Minibinder design against a Fusobacterium hemolysin

Target, hemolysin from Fusobacterium (possibly a single domain of it): MDEINDIGNVIANTIDNKGEDKRNFFGILRAQRGATDLYNISGDSLNLLNEAYKSNKIGADEYKEGLRNIIEATGNDLGLNVSLVYLDTSTMPKDSKGSVGAAYIDKETGRTLIPINTDKIGSISELLGTVFEEISHIRDGLAGRQDKKVADDKSNNEKGLESLGRPSNDYAKKKFEKNDSSINLTTDQYHIV

Starting binder: MSLYERYMLEAVRNVRTESRRVMLRRFEEFLRARGIDPDTADPVKLLFAALRFKDELLRELAQ

Here is the predicted structure of the unmutated complex.
């Protein structure tokens, strides 16, 4: 079975984009425009969710579920089947254990997946930055732009892939900084049915 | 807790309708029916399978 090819084409997130590279300028602009689209669709809902959490109207478990619902609905508006899952360091896929988040595409079904390492995120702005970044990676992966970028950079370095998503992370952190709050995402109360 | 149990519980968090033991047995049957060995399969494959399992539970509830 070749599901590994579907999974392995999505590059695990790296957060170490330390600056702009002129060769990546158009990638940076695309990431910023994509993040603007995400904010235009989801920003009002996310701001309400953030305000509810910050004012103690909801707890971390309600925040996590609300975020999952908002992101999956935002994906649908963009034509994406996006699923957000909350994991920890021991349960992250092996190639993503060092990351705060990752993005995977099942090319057979078009379904996409963002696992979040709850051990490595302590604030709402970090969480939303990561989610925006992983959606940017998914959109580039589905459009074939990550495969093209890897081919363009293979003789020199893989640093160009990092630049495809980091501007989306930075954008979200700035947009949500005023309603930022610490959050303990590692609470794993599952609903009793 | 095994990895596939953890993934199943996360995927079905809001739609679980039976005991954890029954749900796990159903998920194991779901995986084996699709040729996926729950003990050796790639974690990302298991995560996607858990999401498909959730979709089937939702379809059952809609009936």
């Amino acid at each position: 079975m070749d599901e590994i090819n579907d999974i392995g084409n999505v590059i695990a997130n790296t957060i170490d984009n330390k600056g702009e590279d002129k060769r990546n300028f158009f990638g940076i602009l695309r990431a910023q425009r994509g993040a603007t689209d995400l904010y235009n669709i989801s920003g009002d809902s996310l701001n309400l969710l953030n305000e509810a959490y910050k004012s103690n109207k909801i707890g971390a478990d309600e925040y996590k579920e609300g975020l999952r619902n908002i992101i999956e609905a935002t994906g649908n508006d963009l034509g994406l089947n996006v699923s957000l899952v909350y994991l920890d360091t021991s349960t992250m896929p092996k190639d993503s254990k060092g990351s705060v988040g990752a993005a995977y595409i099942d090319k057979e079904t078009g379904r996409t997946l963002i696992p979040i390492n709850t051990d490595k995120i302590g604030s709402i702005s970090e969480l939303l930055g990561t989610v925006f970044e992983e959606i940017s990676h998914i959109r580039d992966g589905l459009a074939g732009r990550q495969d093209k970028k890897v081919a363009d950079d293979k003789s020199n370095n893989e640093k160009g892939l990092e630049s495809l998503g980091r501007p989306s992370n930075d954008y979200a952190k700035k947009k949500f900084e005023k309603n930022d709050s610490s959050i303990n995402l590692t609470t794993d109360q599952y609903h009793i049915v | 807790m095994s990895l596939y149990e953890r993934y199943m519980l996360e995927a079905v968090r809001n739609v679980r309708t039976e005991s954890r033991r029954v749900m796990l047995r159903r998920f194991e049957e779901f995986l084996r029916a699709r040729g996926i060995d729950p003990d050796t399969a790639d974690p990302v494959k298991l995560l996607f399978a858990a999401l498909r399992f959730k979709d089937e539970l939702l379809r059952e509830l809609a009936q």

All structures and binding effects described here were predicted by computation, and none was measured.

The first round swapped Y7F in the binder's first helix, and the variant, modelled with the target, was seemingly a far weaker binder. Y7 had rested against target L87 and T91 and hydrogen-bonded to the T91 backbone, whereas F7 gave no reliable model of the complex. Phenylalanine keeps the ring and lacks only the hydroxyl, suggesting that this hydrogen bond helped anchor the helix.

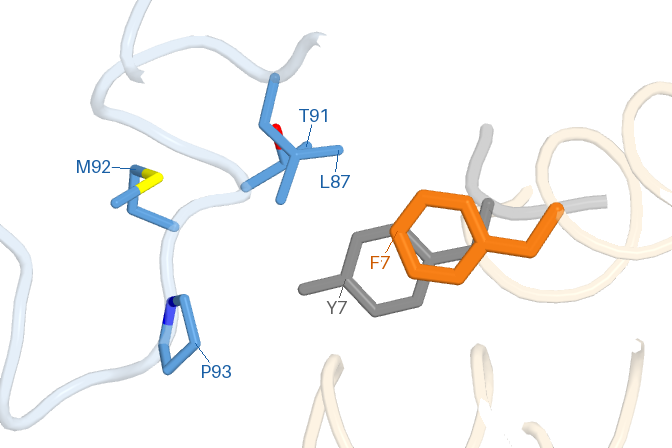
The Y7F site near target L87, T91, M92 and P93, with the old side chain in gray, the new one in orange and target residues in blue. Each close-up shows one of several predicted models, with close polar atoms joined by dashes; a bond that most other predictions lack is treated as absent in the text.

In the Y7M variant, predicted recognition of the target was also much poorer, and again the binder could not be placed with confidence. Methionine is hydrophobic and flexible but cannot replace the tyrosine hydroxyl. Both swaps suggested that nonpolar bulk alone was not enough beside target T91.

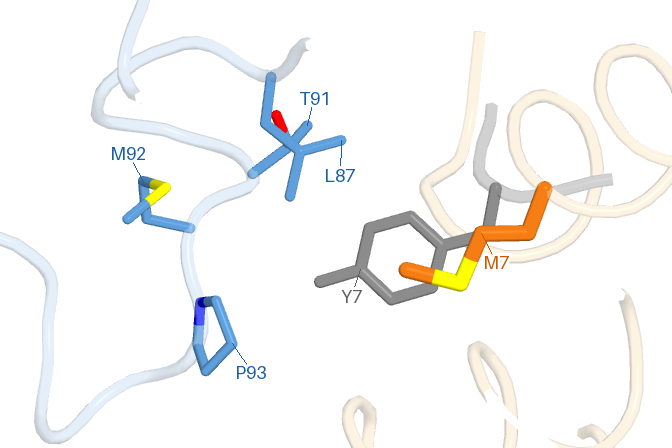
Y7M shown with target L87, T91, M92 and P93.

K45N, in the binder's third helix, left it a much weaker binder in the prediction. Neither lysine nor asparagine held a steady contact with the target, so the contacts did not explain the loss. Asparagine is less suited to helices, which may have mattered.

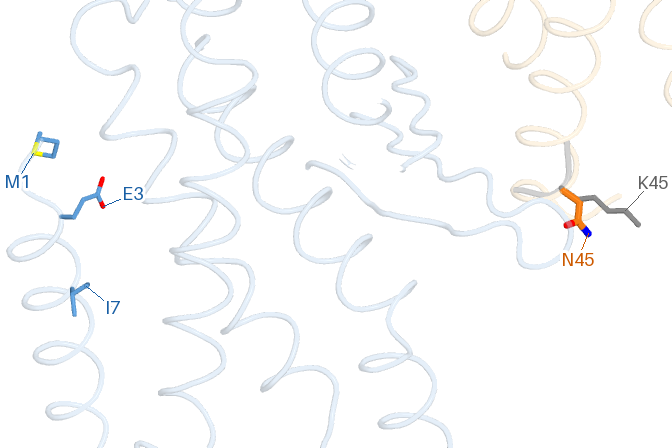
K45N shown with target M1, E3 and I7.

With R13L/R16K, the modelled complex seemed more loosely bound. Binder R13 had formed a salt bridge with target E65 while lying near the like charges of K64 and R68; leucine instead packed against target Y190. In the binder's adjoining loop, R16 had grazed target H191 and V193, and K16 made no lasting contact. Binder R6 gained a salt bridge to target D88. Losing the E65 pairing may have outweighed these gains, though the swaps were not separated.

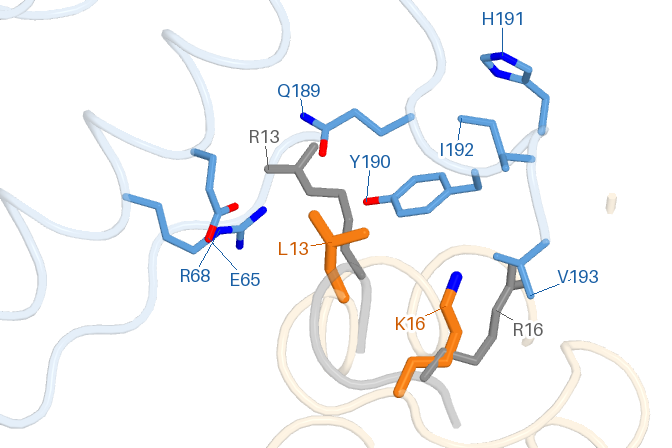
R13L/R16K shown with target E65, R68 and Q189 through V193.

The L9Y/E10S variant, in the first helix, was modelled as a far weaker binder. Y9 packed against target Y190, which leucine had only brushed. E10 had made a salt bridge with target R68, packed on V85 and Y86, and hydrogen-bonded to the Y86 backbone. Serine kept the V85 contact but bonded to target D188 instead. The binder shifted, and its R6 also left the Y86 backbone for target T187 and D188. Serine, short and neutral, probably could not hold the original position, although Y9 may have contributed.

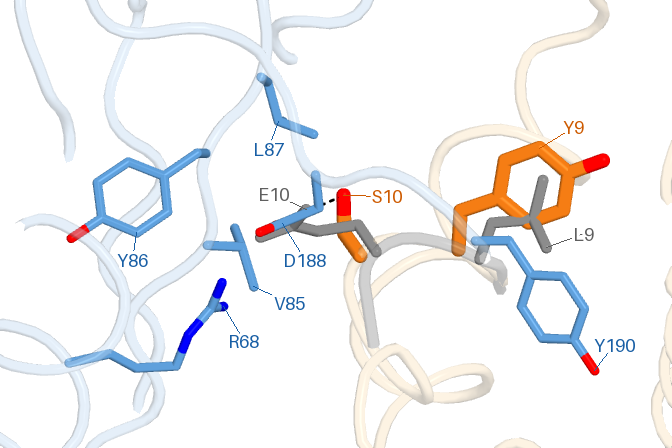
L9Y/E10S shown with target R68, V85, Y86, L87, D188 and Y190.

In the R16W/D55E variant, computed recognition was far poorer, and no dependable binding mode emerged. Binder R16 had only skimmed the target, while D55, in the third helix, had formed a salt bridge with target R111. Glutamate keeps that charge on a longer side chain, and tryptophan puts a bulky ring in the loop. Either could have been responsible.

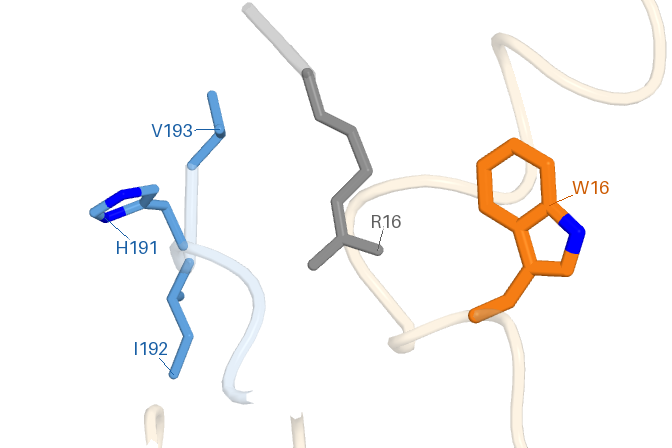
R16W, with the variant overlaid on the parent's pose, shown with target H191, I192 and V193.

R52D, in the third helix, made for a stronger predicted binder. Arginine had sat at the edge of contact with target R111, one positive charge near another. Aspartate formed a salt bridge with it, as binder D55 already did a helical turn away. Turning a likely repulsion into an attraction plausibly explained the gain, and this variant became the parent sequence.

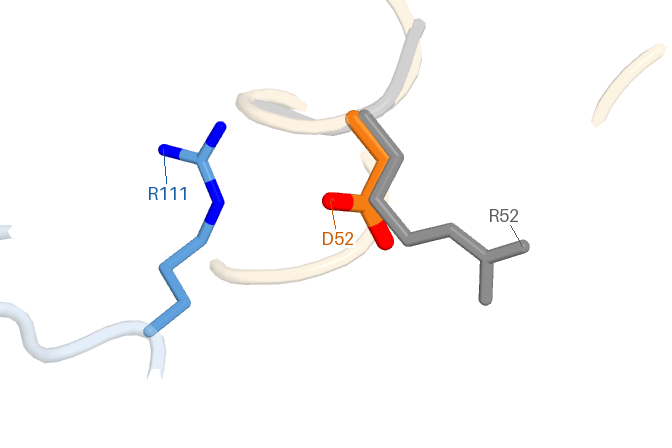
R52D shown with target R111.

With N14G/L58K added, the complex seemed more tightly bound in the model. In the parent, binder loop residue N14 only lightly touched target E65 and N69, and glycine still grazed E65. Position 58, in the third helix, had no steady contact before or after. Binder K54, however, gained a salt bridge with target E72, while also coming near the like charge of R111. Glycine's backbone freedom or the more polar surface at 58 may have helped the binder settle, but neither swap was tested alone. Both joined R52D in the parent sequence.

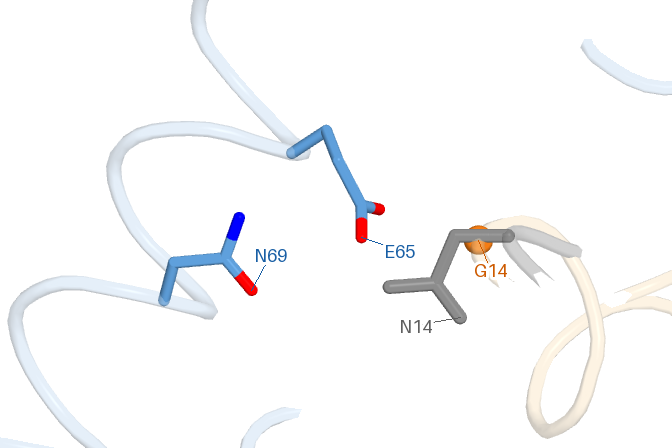
N14G shown with target E65 and N69.

The R16M variant was seemingly a much weaker binder when modelled, with no trustworthy placement on the target. Binder R16 made no steady target contact in this parent, so no lost interaction accounted for the result.

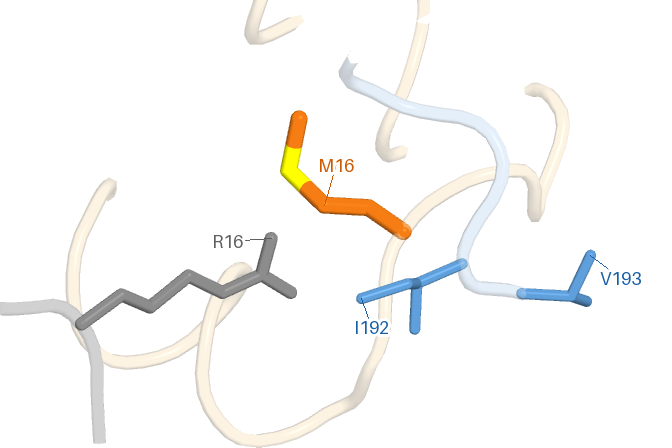
R16M, with the variant overlaid on the parent's pose, shown with target I192 and V193.

In the S2A/L24V variant, predicted recognition was essentially intact. Neither position, one at the binder's N-terminus and the other in its second helix, engaged the target before or after. Binder L9 picked up target I192, R13 lost its packing on target Q189, and K54 moved away from target R111. These modest swaps outside the interface appeared to be tolerated, but they were not carried forward.

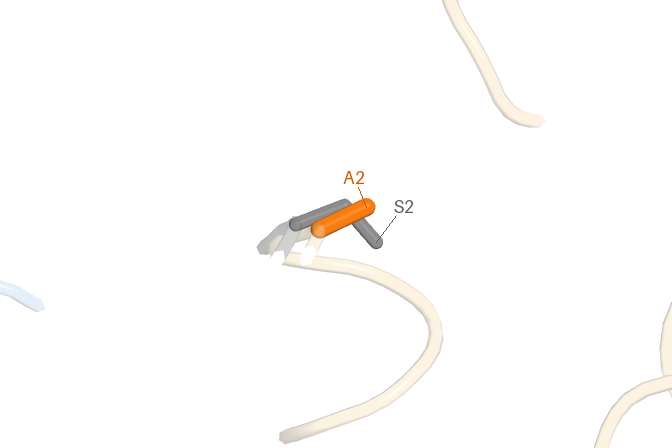
The S2A site, with no target residue close enough to draw.

R6M left the binder about equally good by prediction. In the parent, R6 in the first helix packed against target T91 and Y190 and hydrogen-bonded to Y190. Methionine kept only the T91 contact, suggesting that a long, uncharged side chain could suffice here. Binder R13 also lost target Q189, and K54 lost both its bridge to target E72 and its proximity to R111, so the E72 bridge did not look essential. The parent stayed unchanged.

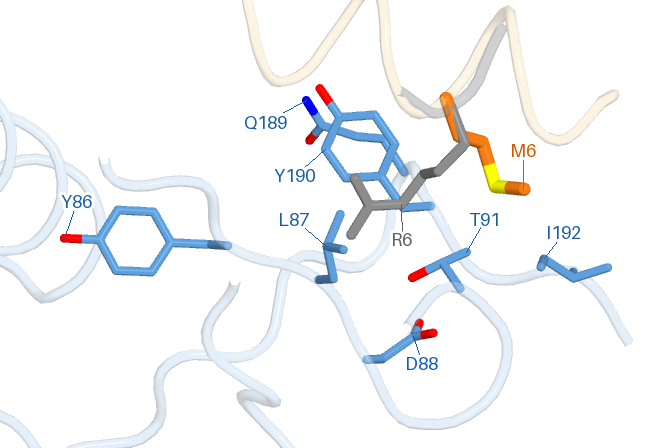
R6M shown with target Y86, L87, D88, T91, Q189, Y190 and I192.

With R13G/R16M, the computed complex seemed looser. Glycine gave up the salt bridge from binder R13 to target E65 and the packing on Q189, and position 16 remained out of steady contact. Binder K54 left target E72 and R111 for the like charge of R68. As with R13L/R16K, the lost E65 pairing was a plausible cause, but position 16 had changed too. The decline was milder than with R16M alone, which the contacts did not explain.

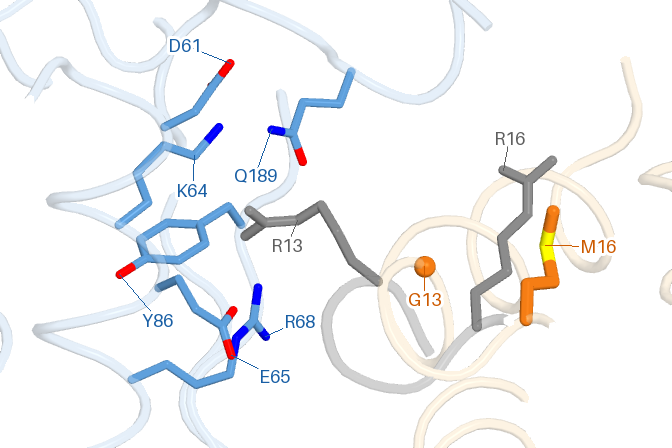
R13G/R16M shown with target D61, K64, E65, R68, Y86 and Q189.

The L51R variant, in the third helix, was modelled as a far weaker binder. Leucine had lain against S83, R111 and L113 on the target's strands. Arginine kept S83 and L113 and added hydrogen bonds to target N81 and the T112 backbone, but binder D55 lost its salt bridge with R111, and K54 moved toward target R68. A positive charge beside R111 probably disturbed this patch more than the new bonds could repay.

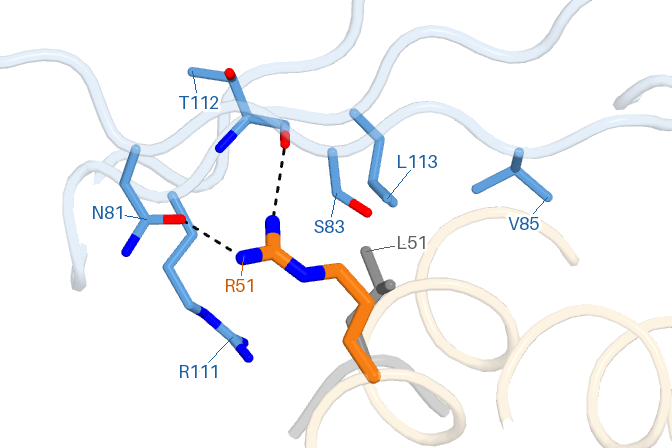
L51R shown with target N81, S83, V85, R111, T112 and L113.

In the E10L variant, predicted recognition was much poorer. Binder E10's salt bridge and backbone hydrogen bond to target R68 disappeared, along with its bond to the Y86 backbone, and leucine merely brushed target Y86, L87, Q189 and Y190. Binder R13, L51 and K54 also lost contacts with target Q189, R111 and E72, respectively. This single swap suggested that the carboxylate helped position the whole binder.

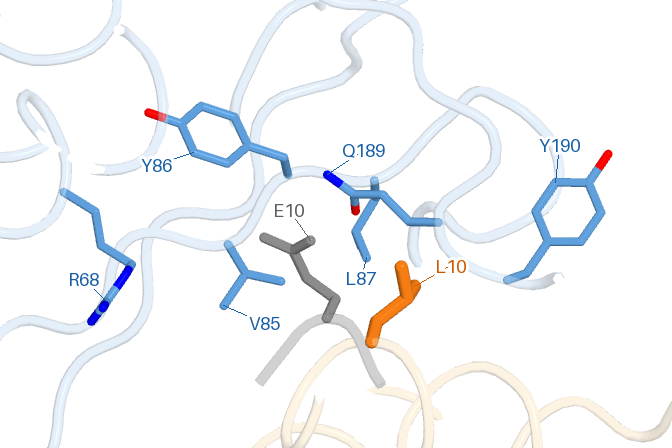
E10L shown with target R68, V85, Y86, L87, Q189 and Y190.

E10I/F48L left a far weaker binder in the model. Isoleucine packed against target L87 and D188 but made none of glutamate's polar bonds. In the binder's third helix, F48 had spread across target Y104 to D106 and R111 to L113, whereas leucine reached only D106, R111 and L113. Binder L47 lost target L87, and contacts along the first helix rearranged. The smaller side chain at 48 may have cost something, but given E10L, losing the glutamate could have been enough.

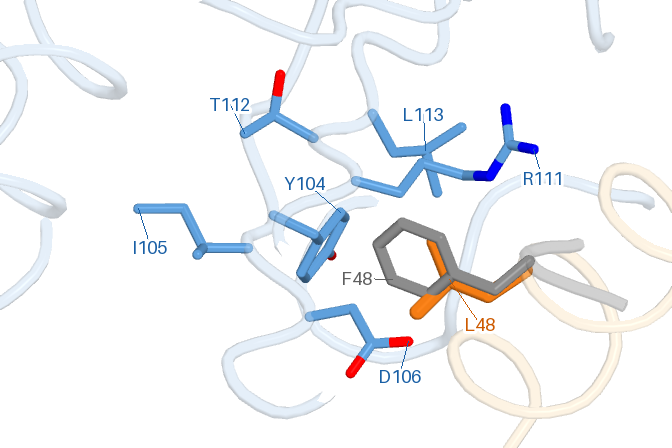
F48L shown with target Y104, I105, D106, R111, T112 and L113.

The best design overall carried N14G/R52D/L58K. It was predicted to bind better than the starting binder, with a confidently modelled interface.

Final binder: MSLYERYMLEAVRGVRTESRRVMLRRFEEFLRARGIDPDTADPVKLLFAALDFKDELKRELAQ

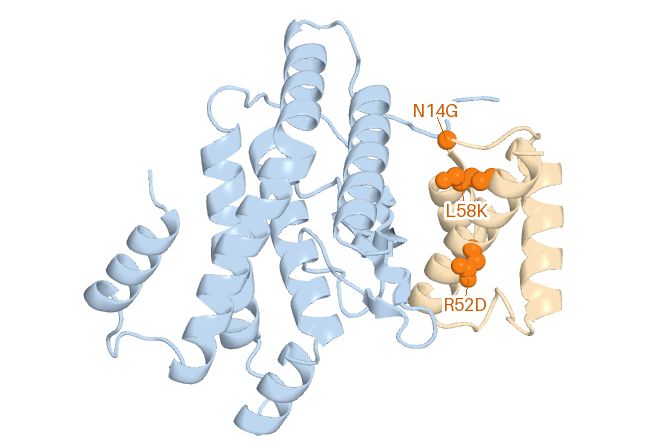
The whole final complex, with the target in pale blue, the binder in pale orange and side chains that differ from the start as orange spheres.

The predictions favored polar anchors on the binder's first helix: tyrosine at 7 for the target T91 backbone, glutamate at 10 for target R68 and the Y86 backbone, and, less certainly, arginine at 13 for target E65. Position 6 accepted arginine or methionine. On the third helix, they favored leucine at 51 and an acid at 52, which joined D55 in pairing with target R111. Binder P43, V44, L47 and F48 supplied nonpolar packing around target P93, Y104 and L113, though none was varied alone. G14 and K58 were favored as a pair.

The predictions argued against removing the hydroxyl at binder position 7 or the carboxylate at 10, and against arginine at 51 or 52, beside target R111. They also favored keeping binder R16 and K45, even though neither held a steady contact with the target.